Scientist: The target is the flagellar protein FlgN from Bacillaceae: MSAATIIKQLDQLIQLHSSLHKLTAQKTEAIKTNDIDSLNTLLNAEQKHVKAIEQIESARQQEVIKLLAAHNRQTSDDFQDVLEVAAEKDKQQLISKRDQLLHIIEELKNQNSLNQQLIFHSLQYINISLDMLRPQNQQANFNYEKPAAAKQGLVNRAMFDSKA

The starting minibinder is: MEEEERERERERILELALKFFKQLVVQIQQIKLDMLISLADARLEGGDPREKAAEEDEEVEVQIERMLKKAVEKYIEVLKEYDKFKEEE

Computed backbone of the complex, before any changes:
Amino acid sequence: MSAATIIKQLDQLIQLHSSLHKLTAQKTEAIKTNDIDSLNTLLNAEQKHVKAIEQIESARQQEVIKLLAAHNRQTSDDFQDVLEVAAEKDKQQLISKRDQLLHIIEELKNQNSLNQQLIFHSLQYINISLDMLRPQNQQANFNYEKPAAAKQGLVNRAMFDSKA
Amino acid sequence: MEEEERERERERILELALKFFKQLVVQIQQIKLDMLISLADARLEGGDPREKAAEEDEEVEVQIERMLKKAVEKYIEVLKEYDKFKEEE
Repeated sequence: MSAATIIKQLDQLIQLHSSLHKLTAQKTEAIKTNDIDSLNTLLNAEQKHVKAIEQIESARQQEVIKLLAAHNRQTSDDFQDVLEVAAEKDKQQLISKRDQLLHIIEELKNQNSLNQQLIFHSLQYINISLDMLRPQNQQANFNYEKPAAAKQGLVNRAMFDSKA
Repeated sequence: MEEEERERERERILELALKFFKQLVVQIQQIKLDMLISLADARLEGGDPREKAAEEDEEVEVQIERMLKKAVEKYIEVLKEYDKFKEEE
């Protein structure tokens, strides 16, 4: 069984993550200018990309399971295991696509971190402004609670807790 | 006169509340995007996703979806109040 389908799925993921990165860069400008209409449009486009990424990733996991089972391996979705069983002709493409995808993921993580900081500061400003306009004993309930201790991908979000 | 000032103050509060809840929805979507990126990163790094970590990620996913639902509900609630206020002028 060839890794050709997995290589194609990695290409699709690279394309989707690259497109998503462009959207997150556009979102940075929309956040800075408080452009609500652009933010709505970008949110919808991002949701479509996330759904497409989840679908391709799910299909890729199934192809990895099939490939490893054909070589008598039970597995988690470990890229190293795929490399060990892949035909030699496919190994270089697998490594190249993995490296490309990891690169765009790193750029996406950086852009997303910036956007989270900008949104956090915008939320603090609006919250302070609402407090200054608050009538007596009327306080809008802006209860924003972070999820319980999440994995490392969410660690920086604790910094966006505005309870202080 | 005092009534006009109260109406303008209420309008400002509603506009800021709309901005707040819209930005909150954006923030929650950013958290969801980060989670997707982290899962893809773990699978590609050649790491072994731990079963315990996967269970924690599922719990976080449920909490994120709940937060998003609440934020959207609040946004719609404020939007209805704003529309009602503008009709009454």

Every structure and outcome here is a prediction, with no binding measurements behind it.

The first step changes the binder by F21→Y + V26→A. What happens?

Colleague: Binder F21 rests against target F142, and V26 against target L43 and I119. The modelled interaction gets weaker, and no reliable pose emerges, so the starting design remains the baseline. Alanine may leave a hydrophobic gap, or tyrosine's hydroxyl may fit poorly.

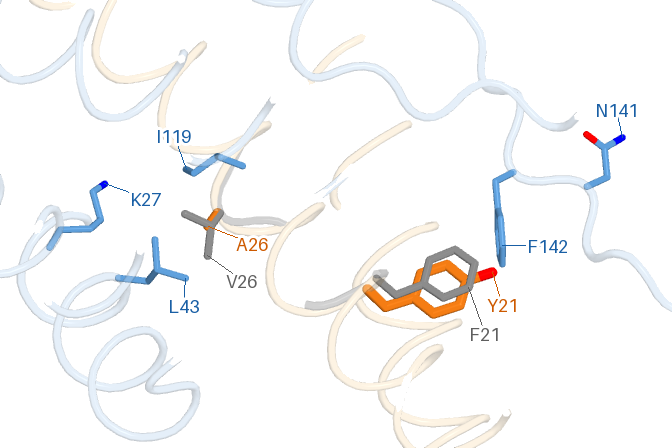
V26→A and F21→Y near target L43, I119 and F142, with old side chains gray, new ones orange and target residues blue. Only one of the repeated predictions is pictured each time, with dashes for its possible hydrogen bonds; the description keeps to bonds found in a majority of the models.

Scientist: What about I37→L + K74→R?

Colleague: I37 lies against target L108 and K109, while K74, on the binder's second helix, has no consistent partner. The modelled interaction strengthens, making this the baseline. In a shifted pose, L37 also reaches target I105. R74 meets target L130 and forms a salt bridge with D131, though it sits near the like-charged R134. Either substitution could be responsible.

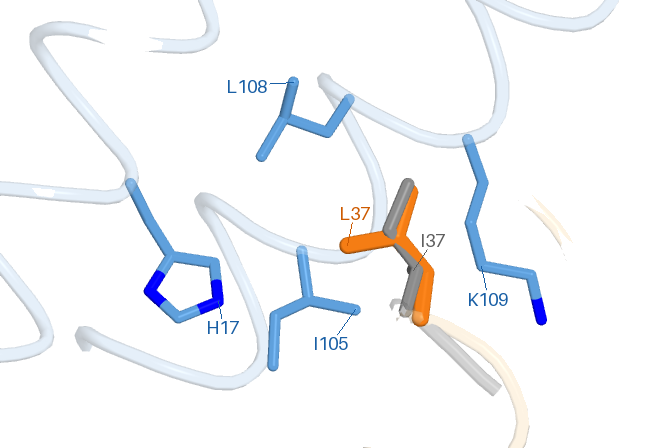
I37→L beside target I105, L108 and K109.

Scientist: And V26→L + Y75→F?

Colleague: V26 sits between target L43 and I119; Y75 has no regular contact. The modelled interaction is essentially unchanged, so the baseline stays. L26 trades L43 for target L39, and F75 finds target L130. Position 26 apparently has room for a somewhat larger hydrophobic side chain.

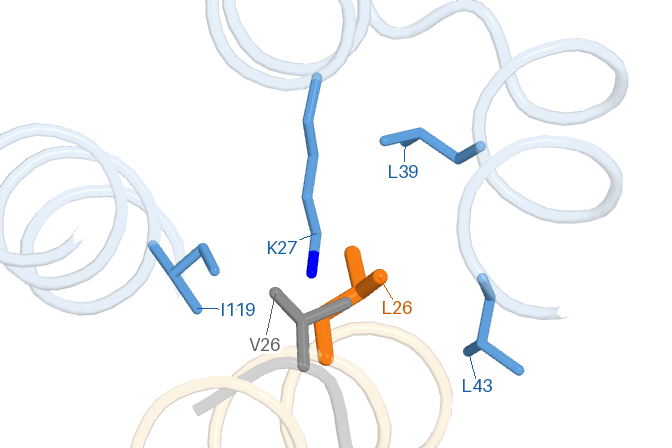
V26→L among target L39, L43 and I119.

Scientist: How does V26→K fare?

Colleague: It replaces that same valine against target L43 and I119. The modelled interaction becomes much weaker, with no dependable pose. Burying a charge among hydrophobic residues is the likely cost, especially with target K27 nearby.

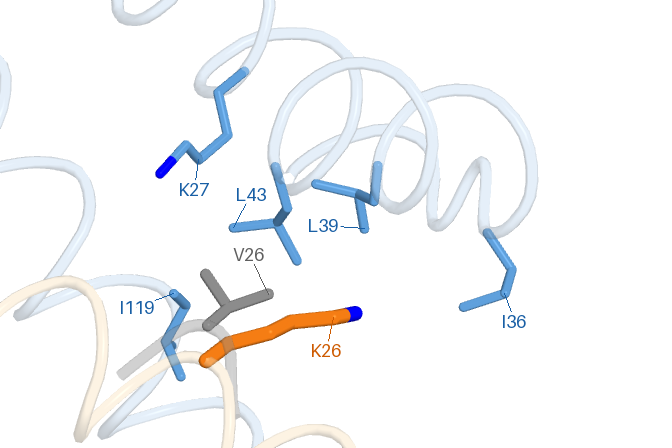
V26→K with target K27, L39, L43 and I119.

Scientist: Suppose we take Q23→H + F85→I?

Colleague: Q23 hydrogen-bonds to target N34 and S122 and touches I119 and L123; F85 leans on target P135. This gives a weaker modelled interaction. H23 keeps N34 and adds target I126 but loses S122, while I85 still meets P135. The pose moves, and binder Q29 loses hydrogen bonds too. Those polar losses may matter, though the substitutions can't be separated.

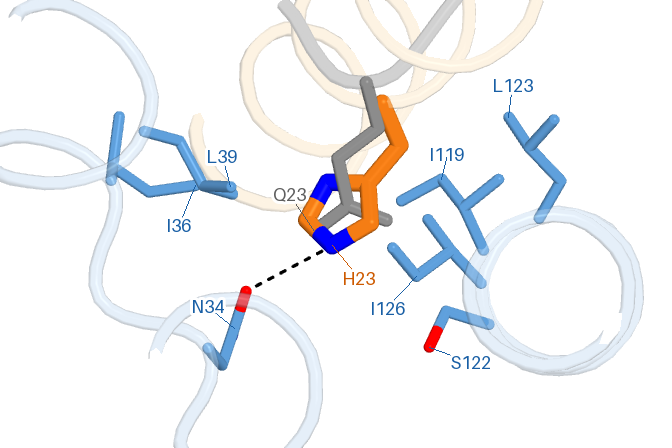
Q23→H near target N34, S122, L123 and I126.

Scientist: What does L44→K + F85→L do?

Colleague: L44 nestles against target R98, L101 and L102, and F85 against P135. The modelled interaction weakens sharply, leaving no trustworthy pose. Lysine seems ill suited to two leucines and a positive arginine, but the change at 85 may contribute.

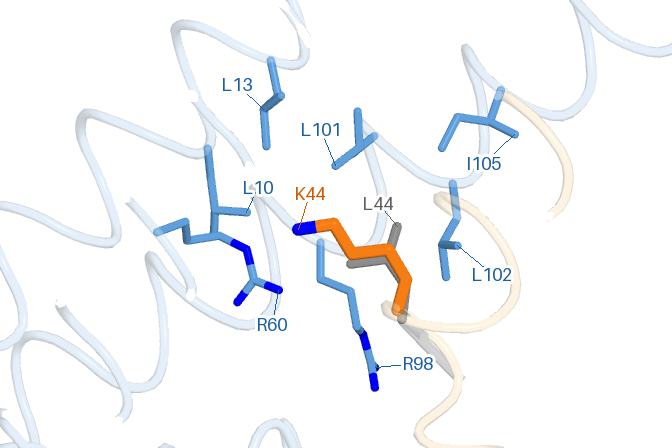
L44→K beside target R98, L101 and L102.

Scientist: And R12→Y alone?

Colleague: R12 only grazes target L133. With tyrosine, the modelled interaction is weaker. The ring does settle against L133, but binder E81 loses its salt bridge to target R134. Perhaps the added packing is worth less than that charge pair.

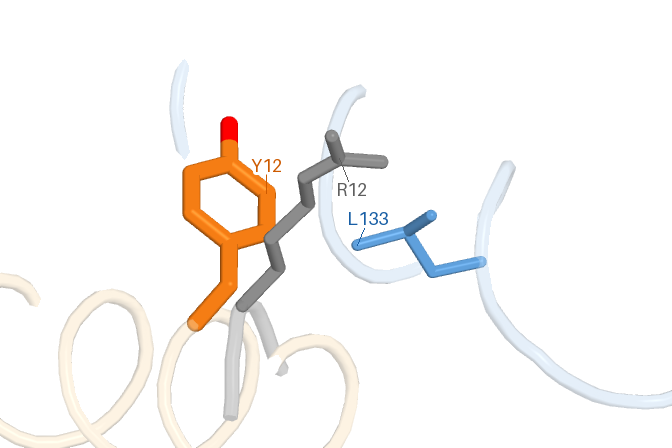
R12→Y next to target L133.

Scientist: What comes of L44→R + Y82→M?

Colleague: L44 again starts against target R98, L101 and L102, while Y82 just brushes target P135. The result is a far weaker modelled interaction and no settled pose. Both positive replacements at 44 fare alike, suggesting a need for hydrophobic character, although each comes with a second substitution.

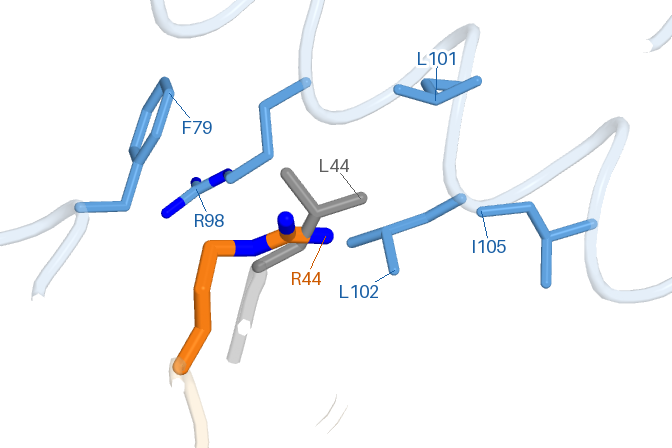
L44→R, laid onto the earlier design's pose, near target R98, L101 and L102.

Scientist: How about Q30→D?

Colleague: Q30 touches target K27, N115 and Q116, with backbone hydrogen bonds to N112 and Q116. The modelled interaction holds about level, and the baseline is kept. D30 retains those bonds and forms a salt bridge with K27, but also approaches target E46. Attraction and repulsion may cancel.

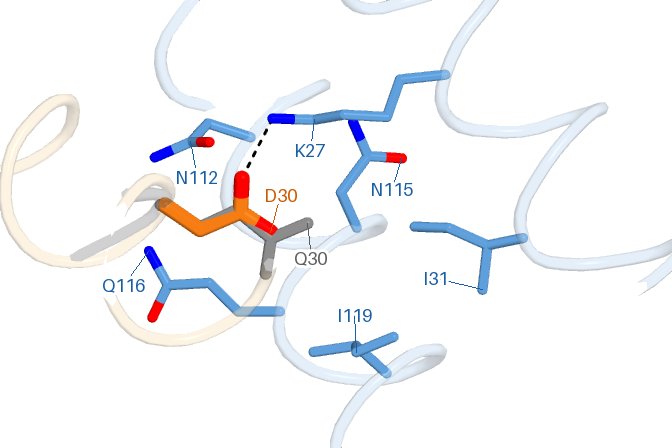
Q30→D among target K27, N112, N115 and Q116.

Scientist: What happens with M67→E?

Colleague: M67, on the second helix, has no lasting target contact. The modelled interaction gets much weaker, and the binder can't be placed reliably. The contacts don't explain this. Methionine might support the binder's own helix packing, but that is a guess.

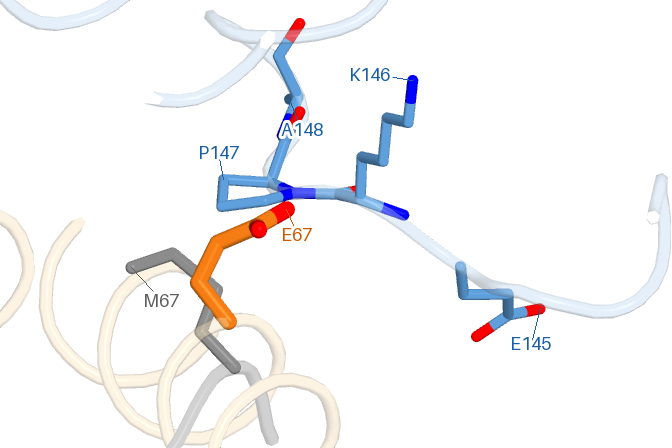
M67→E, laid onto the earlier design's pose, with target E145, K146, P147 and A148.

Scientist: And K19→Q?

Colleague: K19 makes only glancing contact with target I126. Here the modelled interaction grows stronger, and Q19 joins the baseline. It hydrogen-bonds to target N34, while binder Q27 gains a bond to the backbone of target Q116 and binder R43 pairs with target D77. An amide can both donate and accept hydrogen bonds, which probably suits an asparagine partner.

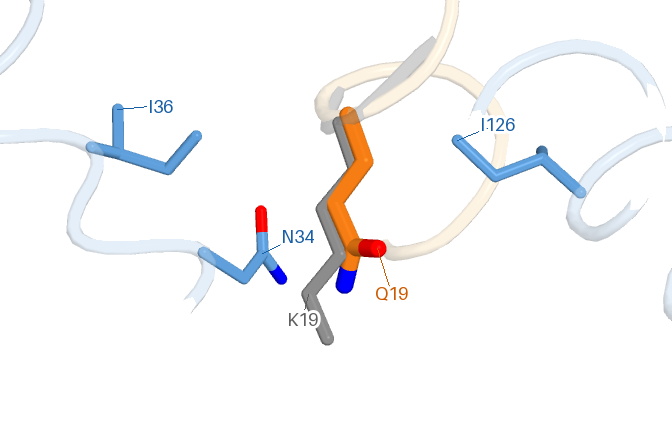
K19→Q near target N34, I36 and I126.

Scientist: Where does L33→Y + R66→I lead?

Colleague: L33 rests on target N112, and R66 has no stable partner on the target. The modelled interaction turns out far weaker. Y33 adds target L20, V50 and L108, and I66 stays out of the interface, but the pose shifts and binder I13 leaves target L130. The ring may wedge the helices apart, or isoleucine may disturb the binder. More contacts need not mean a better fit.

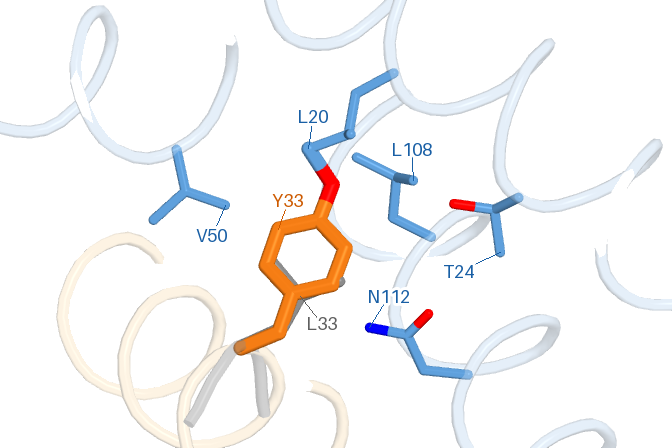
L33→Y among target L20, V50, L108 and N112.

Scientist: What about K22→L + M67→E?

Colleague: K22 touches target I36 and hydrogen-bonds to N40; M67 has no regular contact. The pair weakens the modelled interaction. L22 lies against I36 and N40, and E67 meets target F160, close to the negative D161. Binder Q27 loses its hold on target Q116. Given its earlier result alone, E67 is the likelier cause.

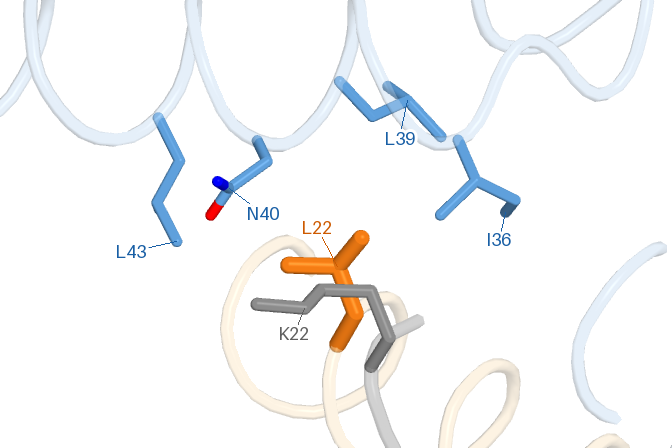
K22→L beside target I36, L39 and N40.

Scientist: And L16→M + L37→A?

Colleague: L16 fits against target I126, S129 and L130, and L37 against target I105, L108 and K109. The modelled interaction is greatly weakened, with no credible pose. Alanine probably leaves its hydrophobic patch uncovered, though the more flexible methionine could also cost something.

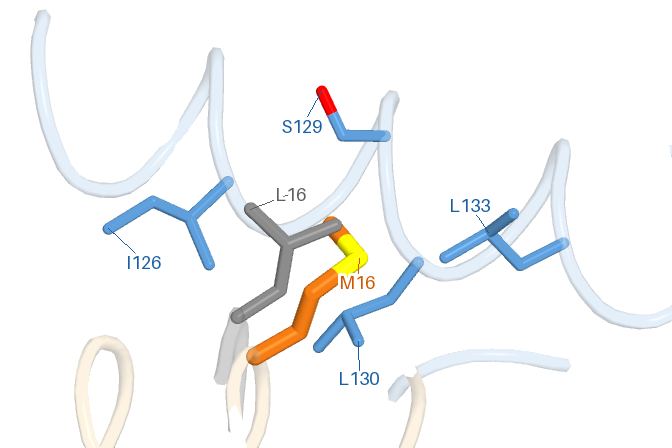
L16→M with target I126, S129, L130 and L133.

Scientist: How does G47→R + E51→R turn out?

Colleague: Neither G47, in the binder's loop, nor E51, on its second helix, consistently touches the target. The modelled interaction gets weaker. The arginines find no steady partners either, yet the pose moves and binder Q27 parts from target Q116. The effect is presumably indirect; the turn may rely on glycine's backbone freedom.

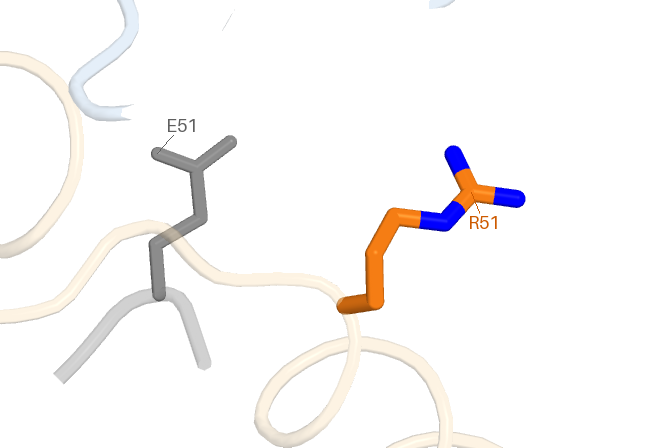
E51→R, with the old binder laid onto the new pose and no target residue close enough to draw.

Scientist: What follows from F20→Y + Q23→L?

Colleague: F20 contacts target L123 and I126, while Q23 touches target I119 and hydrogen-bonds to N34 and S122. There is little change in the modelled interaction, so the baseline stands. In a shifted pose, Y20 adds target N127, L23 lies against I119 and L123, and the second helix gains contacts with target N127 and R134. These gains may offset the lost hydrogen bonds.

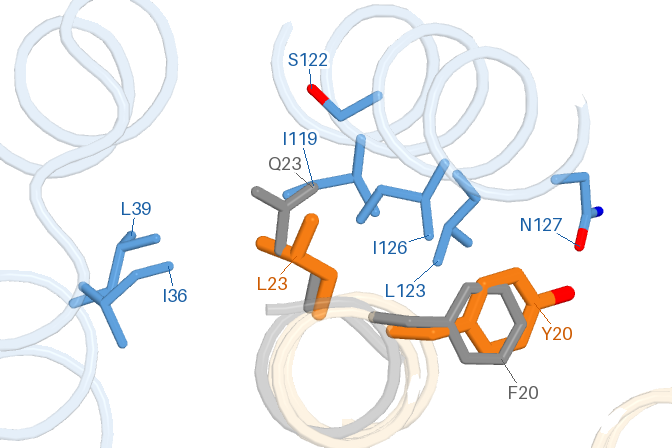
Q23→L and F20→Y near target I119, S122, L123, I126 and N127.

Scientist: And K22→L + L36→R?

Colleague: K22 touches target I36 and bonds to N40; L36 sits against target V50 and E54. The modelled interaction gets stronger, and both enter the baseline. R36 forms a salt bridge with E54, and L22 covers I36, L39 and N40. The pose shifts, with binder Y75 now hydrogen-bonding to N40. Each residue plausibly matches its surroundings better, but neither appears alone.

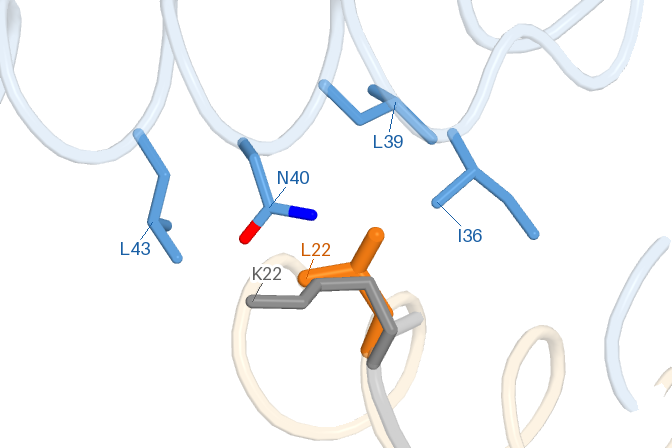
K22→L against target I36, L39 and N40.

Scientist: Which design is best overall?

Colleague: That one, carrying K19→Q + K22→L + L36→R + I37→L + K74→R. Its modelled interaction is far stronger than the starting design's, and its interface is predicted with confidence: MEEEERERERERILELALQFFLQLVVQIQQIKLDMRLSLADARLEGGDPREKAAEEDEEVEVQIERMLKKAVERYIEVLKEYDKFKEEE

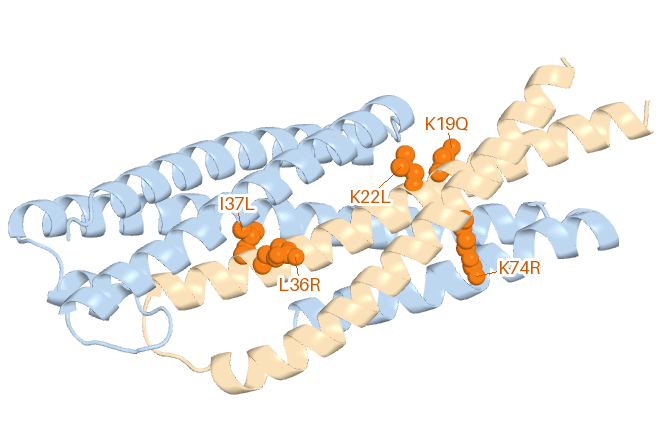
The whole final complex, with the target pale blue, the binder pale orange and side chains that differ from the start as orange spheres.

Scientist: So what does FlgN want from a binder?

Colleague: The predictions favor a long first helix with hydrophobic side chains at intervals. Binder L16 and F20 cover the area around target I126, L22 meets target I36 and L39, and valine or leucine at 26 faces target I119. Binder L33 sits by target N112, L37 by I105 and L108, and L44 by L101 and L102.

They also favor matched polar partners: glutamine at binder 19 for target N34, glutamine or aspartate at 30 for target K27, and arginines at 36 and 43 for target E54 and E57. Binder Q23 bonds to target N34 and S122, though leucine is tolerated there alongside Y20.

The clearest things to avoid are lysine at binder 26, glutamate at 67 and tyrosine at 12. Paired substitutions also caution against positive charge at 44, alanine at 26 or 37, a bulky ring at 33, and arginines around the loop.